User: The target is a probable glutathione S-transferase-related transmembrane protein from Flavobacteriales, possibly just one domain of it. Its sequence is: MIKNTVMATEIVFNKDYDSAGIFVMKVLDADIPTVWAHFSQAQLLDLWWAPKPWKCETLHLDFREGGSWTYAMIGPENDRQFAGATYHEINLNRSFDWTDYFTDENGNKDTRMPTVKWLFGFTGVEEGTKLTINIHFNSEEEMKQLVEMGFEQGFKQGLNQLEELLRQKDSRL

The starting design is a 64-residue minibinder: MLTKEQIEFIKELEKKAEKSEKGGEKYVEEYGDDDSEEVIQYIEFYPQQANLYEKMILYVINNS

Folding the sequences together gives this model.
Amino acid sequence: MIKNTVMATEIVFNKDYDSAGIFVMKVLDADIPTVWAHFSQAQLLDLWWAPKPWKCETLHLDFREGGSWTYAMIGPENDRQFAGATYHEINLNRSFDWTDYFTDENGNKDTRMPTVKWLFGFTGVEEGTKLTINIHFNSEEEMKQLVEMGFEQGFKQGLNQLEELLRQKDSRL
Amino acid sequence: MLTKEQIEFIKELEKKAEKSEKGGEKYVEEYGDDDSEEVIQYIEFYPQQANLYEKMILYVINNS
């Protein structure tokens, strides 16, 4: 079935510095198990997580409570930035949360850089899956610093890439 | 107050920012007449990458 609607779904990206938090919402044109897979499988995460021309290369993914995801962000000259996340609670097809961080090339947490907590939610709606993300920073000051690093633009671009990827999969059915 | 480890990290980040700026200059010199979407995306990448490293430096300074 070919969808007639081609509108990019708006990303809700509400910053609240007083609470050191960001609320993100996007409706994705795919069912929950499909959207969930793009957050829980390395080969799928690698397709969208990095805003172009960065590429994401997963080094290790253990998608379970207490597990971790470690990956490289690779620039066009093969320069590398390393990051990871530790999963805390995973409720299959409903929600998961993690603490993310920068790492060295071996996946060891870089304590010179900040950590951020993310809570992902997945809800069925008529148009597909409503993805919600509650992001919590350690302070208002750290939130300002991380936003200035380009987090908002980079993550919005990543979510738009995920939306496009999911549309291409649907059109090939 | 910055530790020796923090100072060394900042120097490393400064080198990365400088490399990104030089890479951008070289890329524009080689491909600056190309108006394809891919080339434009690469031209924009290098200043964004330099900004990332510069803001990481500021983070280290402001949280020392």
């Amino acid at each position: 079935m070919i969808k007639n609607t081609v509108m990019a779904t708006e990303i809700v990206f509400n910053k609240d510095y007083d609470s050191a938090g960001i609320f993100v919402m996007k409706v994705l044109d795919a069912d929950i198990p499909t959207v969930w897979a793009h957050f829980s499988q390395a080969q799928l995460l690698d397709l969208w997580w990095a805003p172009k021309p960065w590429k994401c290369e997963t080094l290790h993914l253990d998608f379970r409570e207490g597990g971790s995801w470690t990956y490289a962000m690779i620039g066009p000259e093969n320069d590398r930035q390393f990051a990871g996340a530790t999963y805390h609670e995973i409720n299959l097809n409903r929600s998961f949360d993690w603490t993310d961080y920068f790492t060295d090339e071996n996946g060891n947490k870089d304590t010179r850089m900040p950590t951020v907590k993310w809570l992902f939610g997945f809800t069925g709606v008529e148009e597909g899956t409503k993805l919600t993300i509650n992001i919590h920073f350690n302070s208002e000051e750290e939130m300002k610093q991380l936003v200035e690093m380009g987090f908002e633009q980079g993550f919005k671009q990543g979510l738009n890439q995920l939306e496009e990827l999911l549309r291409q999969k649907d059109s090939r059915l | 107050m910055l530790t020796k480890e923090q100072i060394e990290f900042i120097k490393e980040l400064e080198k990365k920012a400088e490399k990104s700026e030089k890479g951008g200059e070289k890329y524009v010199e080689e491909y600056g007449d190309d108006d394809s979407e891919e080339v434009i995306q690469y031209i924009e990448f290098y200043p964004q990458q330099a900004n990332l490293y510069e803001k990481m430096i500021l983070y280290v300074i402001n949280n020392s």

What site does it occupy?

Advisor: All structures and binding effects here are computational predictions, with no experimental measurements behind them. The target offers nonpolar surface at P53, W54 and P76, and again at F102, M113, P114 and M149. Its charged residues at the site include E77, D79, R112, E142 and E148. The binder's second helix makes most of the contacts, while its first helix reaches target R112 and M113.

User: What does M56F in the binder's second helix do?

Advisor: This mutant scores below the starting design, which remains the incumbent. Binder M56 rests against target F102, M113 and M149, and with phenylalanine there the binder cannot be placed reliably. A flexible side chain may fit this nonpolar patch more easily than a rigid ring.

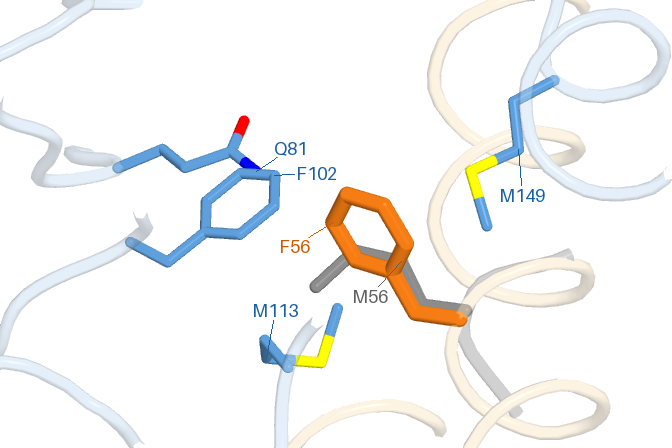
M56F is shown with target Q81, F102, M113 and M149, with the old side chain gray, the new one orange and target residues blue. In every panel, a dashed line is a polar contact in that particular model; the text goes by what most predictions agree on, which may be fewer bonds.

User: What about E5D in the first helix together with L58E in the second?

Advisor: The pair comes out ahead in the prediction and is carried forward. Binder E5 simply lies against target R112, whereas the shorter D5 forms a salt bridge with it. Binder L58 has no stable target contact, and E58 sits near the like charge of target E148, which looks unfavorable. However, binder K55 gains a salt bridge to that same glutamate. The new charge pairs may outweigh the repulsion, but neither substitution can be credited alone.

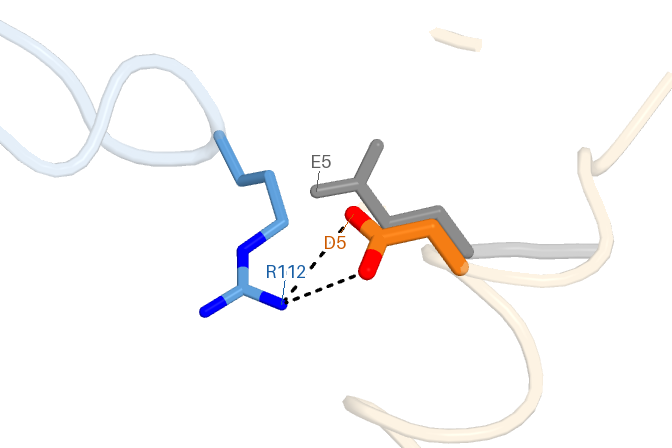
E5D is shown beside target R112.

User: How do N51L and K55L, both in the second helix, fare together?

Advisor: They are far inferior by the score, so the incumbent stays. Binder N51 hydrogen-bonds to the backbone of target E148, and binder K55 pairs with its side chain. Both leucines touch target M149, but neither can supply those polar interactions, which probably accounts for some of the drop. Contacts also shift elsewhere, and the two effects cannot be separated.

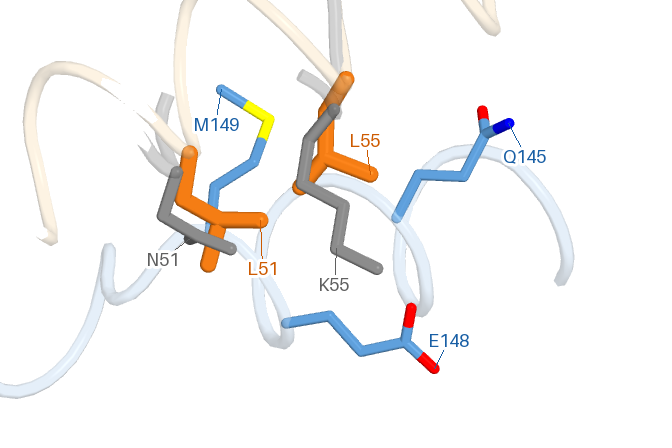
N51L and K55L appear with target Q145, E148 and M149.

User: And N51R combined with Y59I, farther along that helix?

Advisor: This mutant scores far below the incumbent. Binder Y59 ordinarily lies against target M113, P114, E142 and Q145 and hydrogen-bonds to E142. Isoleucine lacks both the ring and the hydroxyl, while arginine is much longer than the asparagine that bonds to target E148. Either change could be responsible, and the prediction offers no dependable arrangement to inspect.

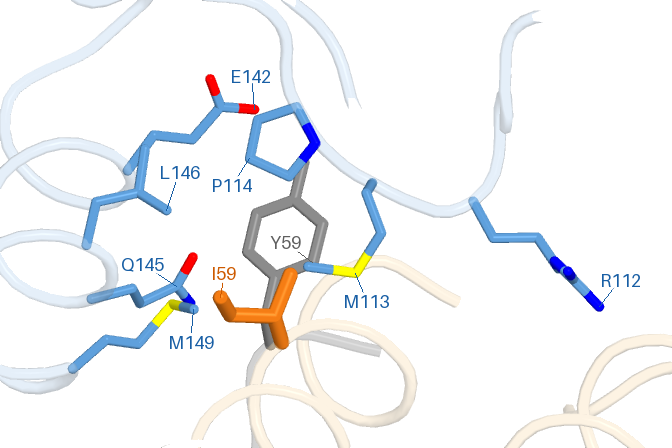
Y59I is drawn among target residues including M113, P114, E142 and Q145.

User: What happens with Q49S in the second helix?

Advisor: It is superior by the score and becomes the incumbent. Binder Q49 leans on target W54 and hydrogen-bonds to target D79, whereas serine only grazes W54 in this model. Those contacts do not explain the gain. One possibility is that a smaller side chain lets the helix settle more comfortably.

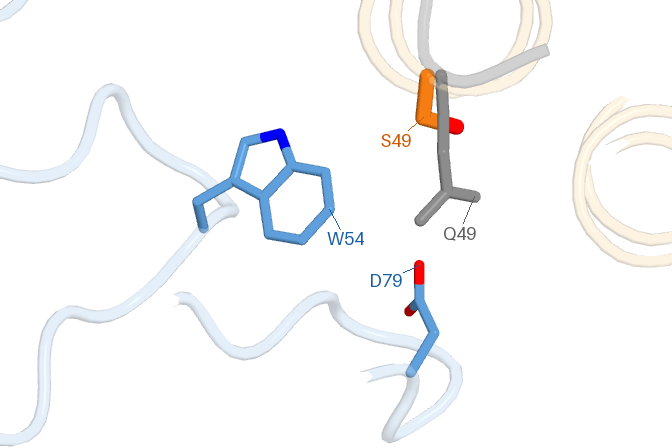
Q49S is shown with target W54 and D79.

User: How does F9R in the first helix compare?

Advisor: It falls far behind in the prediction. Binder F9 sits against target R112 and M113, and the arginine mutant has no trustworthy bound position. Replacing a nonpolar ring with a positive charge beside target R112 plausibly removes packing and adds repulsion.

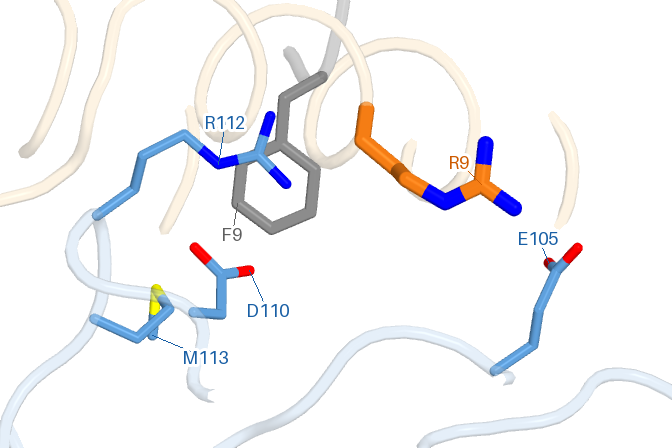
F9R, laid onto the earlier design's pose, is shown with target E105, D110, R112 and M113.

User: And F9W at the same position?

Advisor: Tryptophan scores below the incumbent, so binder F9 stays. The larger ring keeps the contact with target R112 but loses target M113. Taken with the arginine result, this suggests that an aromatic side chain suits the spot, and that its size and shape matter too.

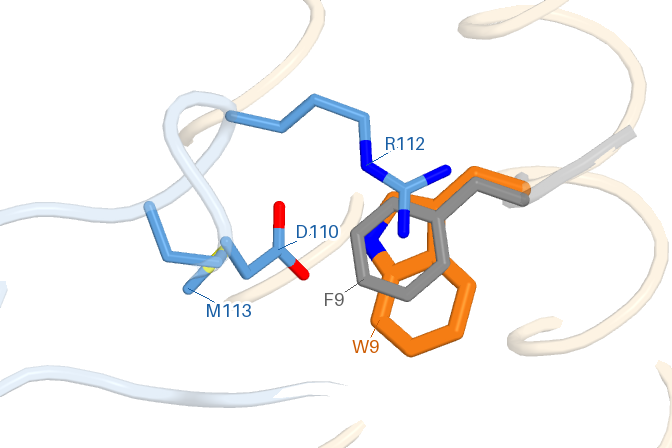
F9W appears beside target D110, R112 and M113.

User: What about D5Q in the first helix with Y42I in the second?

Advisor: The combination is inferior by the score and is not kept. In this comparison binder D5 and Q5 both only brush target R112, so the earlier salt bridge is not a constant feature. Binder Y42 spans target P53 and P76, while isoleucine reaches only P53. Aromatic rings often lie well against prolines, making the lost contact a plausible cause, although D5Q may contribute.

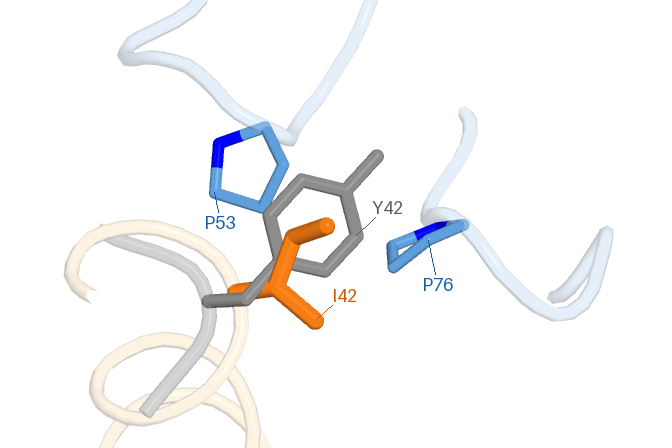
Y42I is shown with target P53 and P76.

User: What does F45A in the second helix do?

Advisor: This mutant scores above the incumbent and replaces it. Binder F45 touches target P53, W54 and P76, and alanine retains only P53. Its neighbors take up the rest: binder Y46 gains target P76, and binder S49 now nestles against target W54 and P76, although binder Y53 stops resting on target Q81. The bulky ring may have been holding the helix away from the surface, so a side chain with broad contacts is not necessarily helping.

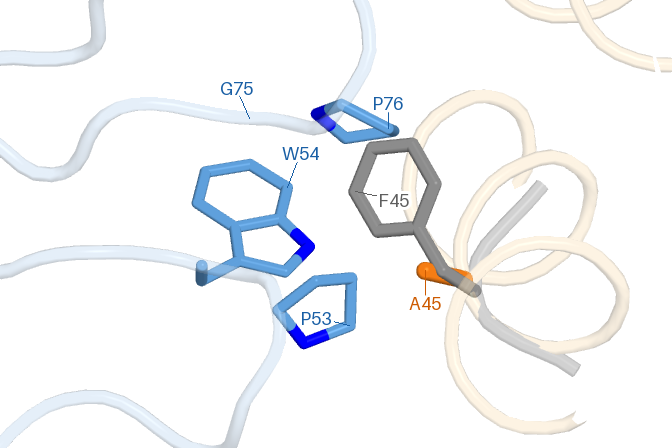
F45A is drawn with target P53, W54, G75 and P76.

User: How about S49I plus Y59M, both in that helix?

Advisor: Together they come out behind in the prediction. Binder S49, which hydrogen-bonds to target D79 in the incumbent, gives way to an isoleucine that keeps only the contacts with target W54 and P76. Binder M59 retains target M113, P114 and Q145 and adds L146 and M149, but loses the tyrosine's hydrogen bond to target E142. The added nonpolar contact apparently fails to compensate for lost polar bonds or altered fit, though neither substitution is isolated.

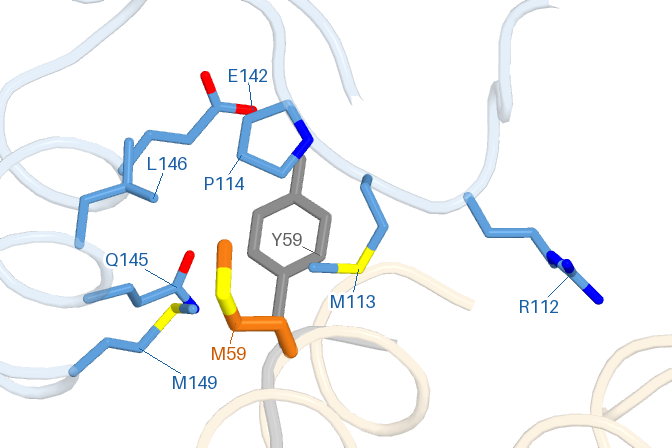
Y59M appears among target residues including M113, P114, E142, Q145, L146 and M149.

User: What does Y42M do by itself?

Advisor: It scores about level with the incumbent, which keeps its tyrosine. Methionine reaches both target P53 and P76, as tyrosine does and the earlier isoleucine does not. Reach may therefore matter more here than aromaticity. Binder S49 also loses target P76 and moves its hydrogen bond from target D79 to W54, at no evident net cost.

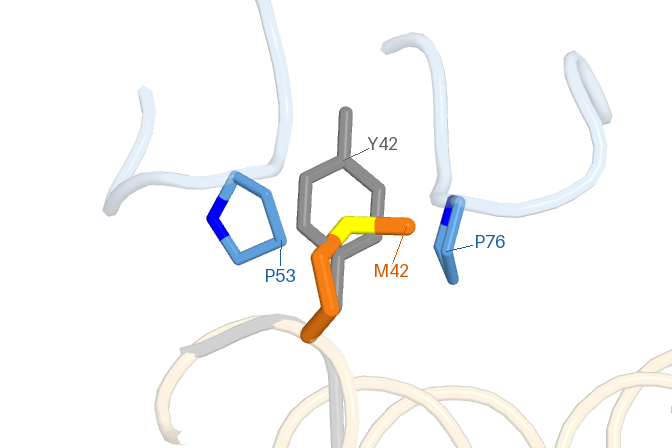
Y42M is shown beside target P53 and P76.

User: And N63H, near the end of the second helix?

Advisor: The prediction is essentially unchanged, and the substitution is not adopted. Binder N63 hydrogen-bonds to target Q145, whereas histidine only skims target E142 and Q145. That bond seems to add little, perhaps because water competes readily at the edge of an interface.

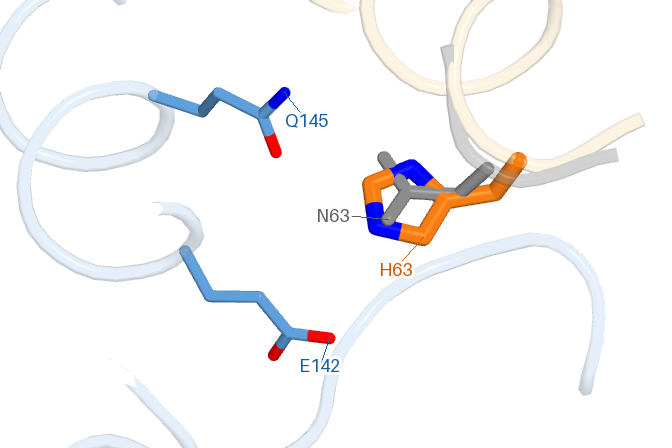
N63H is drawn with target E142 and Q145.

User: What about N62I next door?

Advisor: It roughly ties by the score, so the incumbent stands. Asparagine and isoleucine each make only glancing contact with target Q145. The position is probably too peripheral for a swap from polar to nonpolar to register.

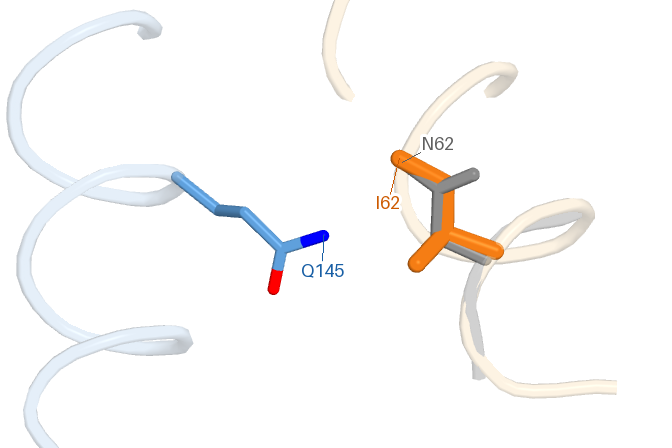
N62I appears beside target Q145.

User: How does M56W fare?

Advisor: It comes out far behind the incumbent. Binder M56 now sits among target Q81, F102, M113 and M149, and the tryptophan mutant yields no reliable complex. Since phenylalanine also scores below methionine, the likely reading is that this patch accommodates a slender, flexible chain better than a bulky ring.

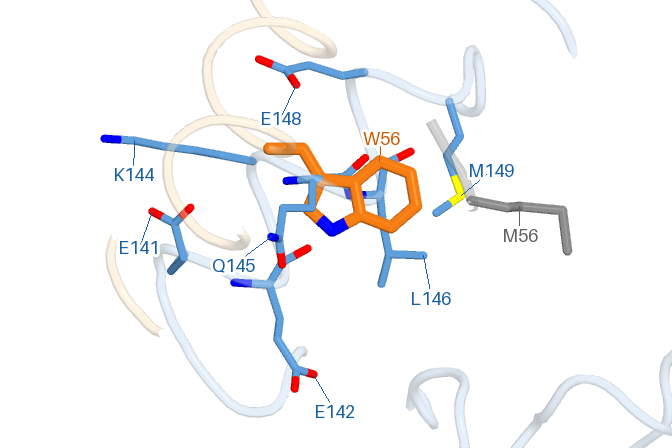
M56W, laid onto the earlier design's pose, is shown with target residues including E142, Q145, E148 and M149.

User: What happens with K19R in the first helix?

Advisor: The mutant is on a par with the incumbent, so lysine stays. Binder K19 touches target E77. Arginine keeps that contact and adds a salt bridge and a hydrogen bond to the glutamate's backbone. These additions bring no clear predicted benefit, possibly because stripping water from exposed charges offsets their attraction.

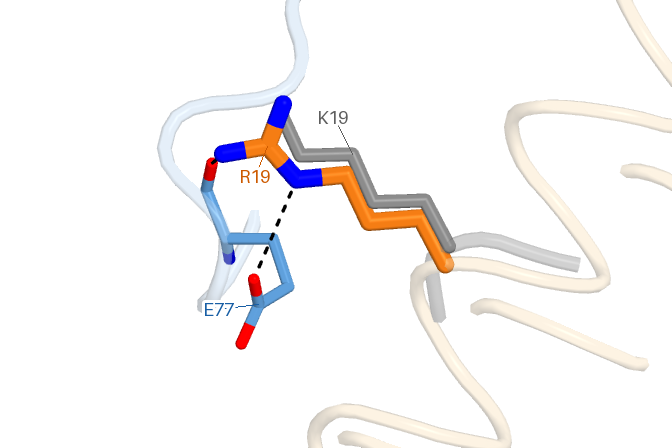
K19R is shown with target E77.

User: And Y42V together with Y46V in the second helix?

Advisor: This pair is far inferior by the score and is not kept. Binder V42 holds target P53 but loses P76. Binder Y46 lies against target P76 and E77 and hydrogen-bonds to E77, while V46 makes no lasting contact. Binder S49 also loses target P76 and D79. Short, branched valines seem unable to cover this loop, and they favor helices less, but each one's share of the drop is unknown.

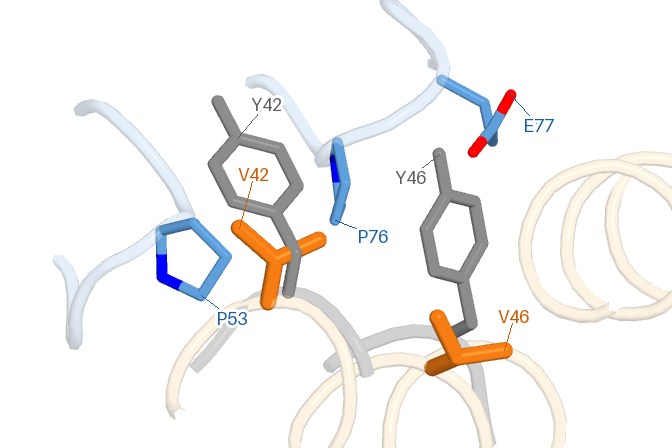
Y42V and Y46V are drawn with target P53, P76 and E77.

User: Which design ranks highest overall?

Advisor: The one carrying E5D, F45A, Q49S and L58E scores far above the start, and its interface is predicted with confidence. Its sequence is: MLTKDQIEFIKELEKKAEKSEKGGEKYVEEYGDDDSEEVIQYIEAYPQSANLYEKMIEYVINNS

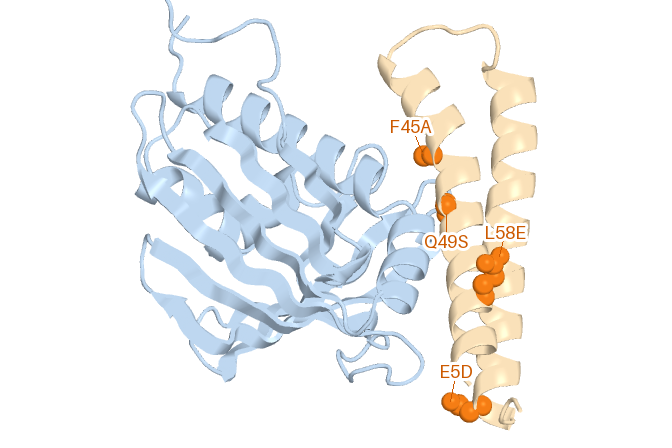
The whole final complex is shown with the target pale blue, the binder pale orange and side chains that differ from the start as orange spheres.

User: What does this target want from a binder?

Advisor: The predictions favor well-fitted nonpolar contacts around target M113: phenylalanine at binder position 9, flexible methionine at 56, and tyrosine at 59, which also bonds to target E142. Near the target's P53 and P76, they favor a long side chain such as tyrosine or methionine at binder position 42 and tyrosine at 46, beside small residues, alanine at 45 and serine at 49.

They also favor polar partners for the target's charged residues, with binder N51 and K55 at target E148 and binder D5 near target R112. The evidence for binder positions 5, 46, 51, 55, 58 and 59 comes only from paired substitutions, so it is less certain. The changes tried at binder positions 19, 62 and 63 make little predicted difference.

In the binder, the predictions argue against aromatic rings at 56, arginine or tryptophan at 9, phenylalanine at 45, short branched residues at 42 and 46, and trading the polar pair at 51 and 55 for leucines.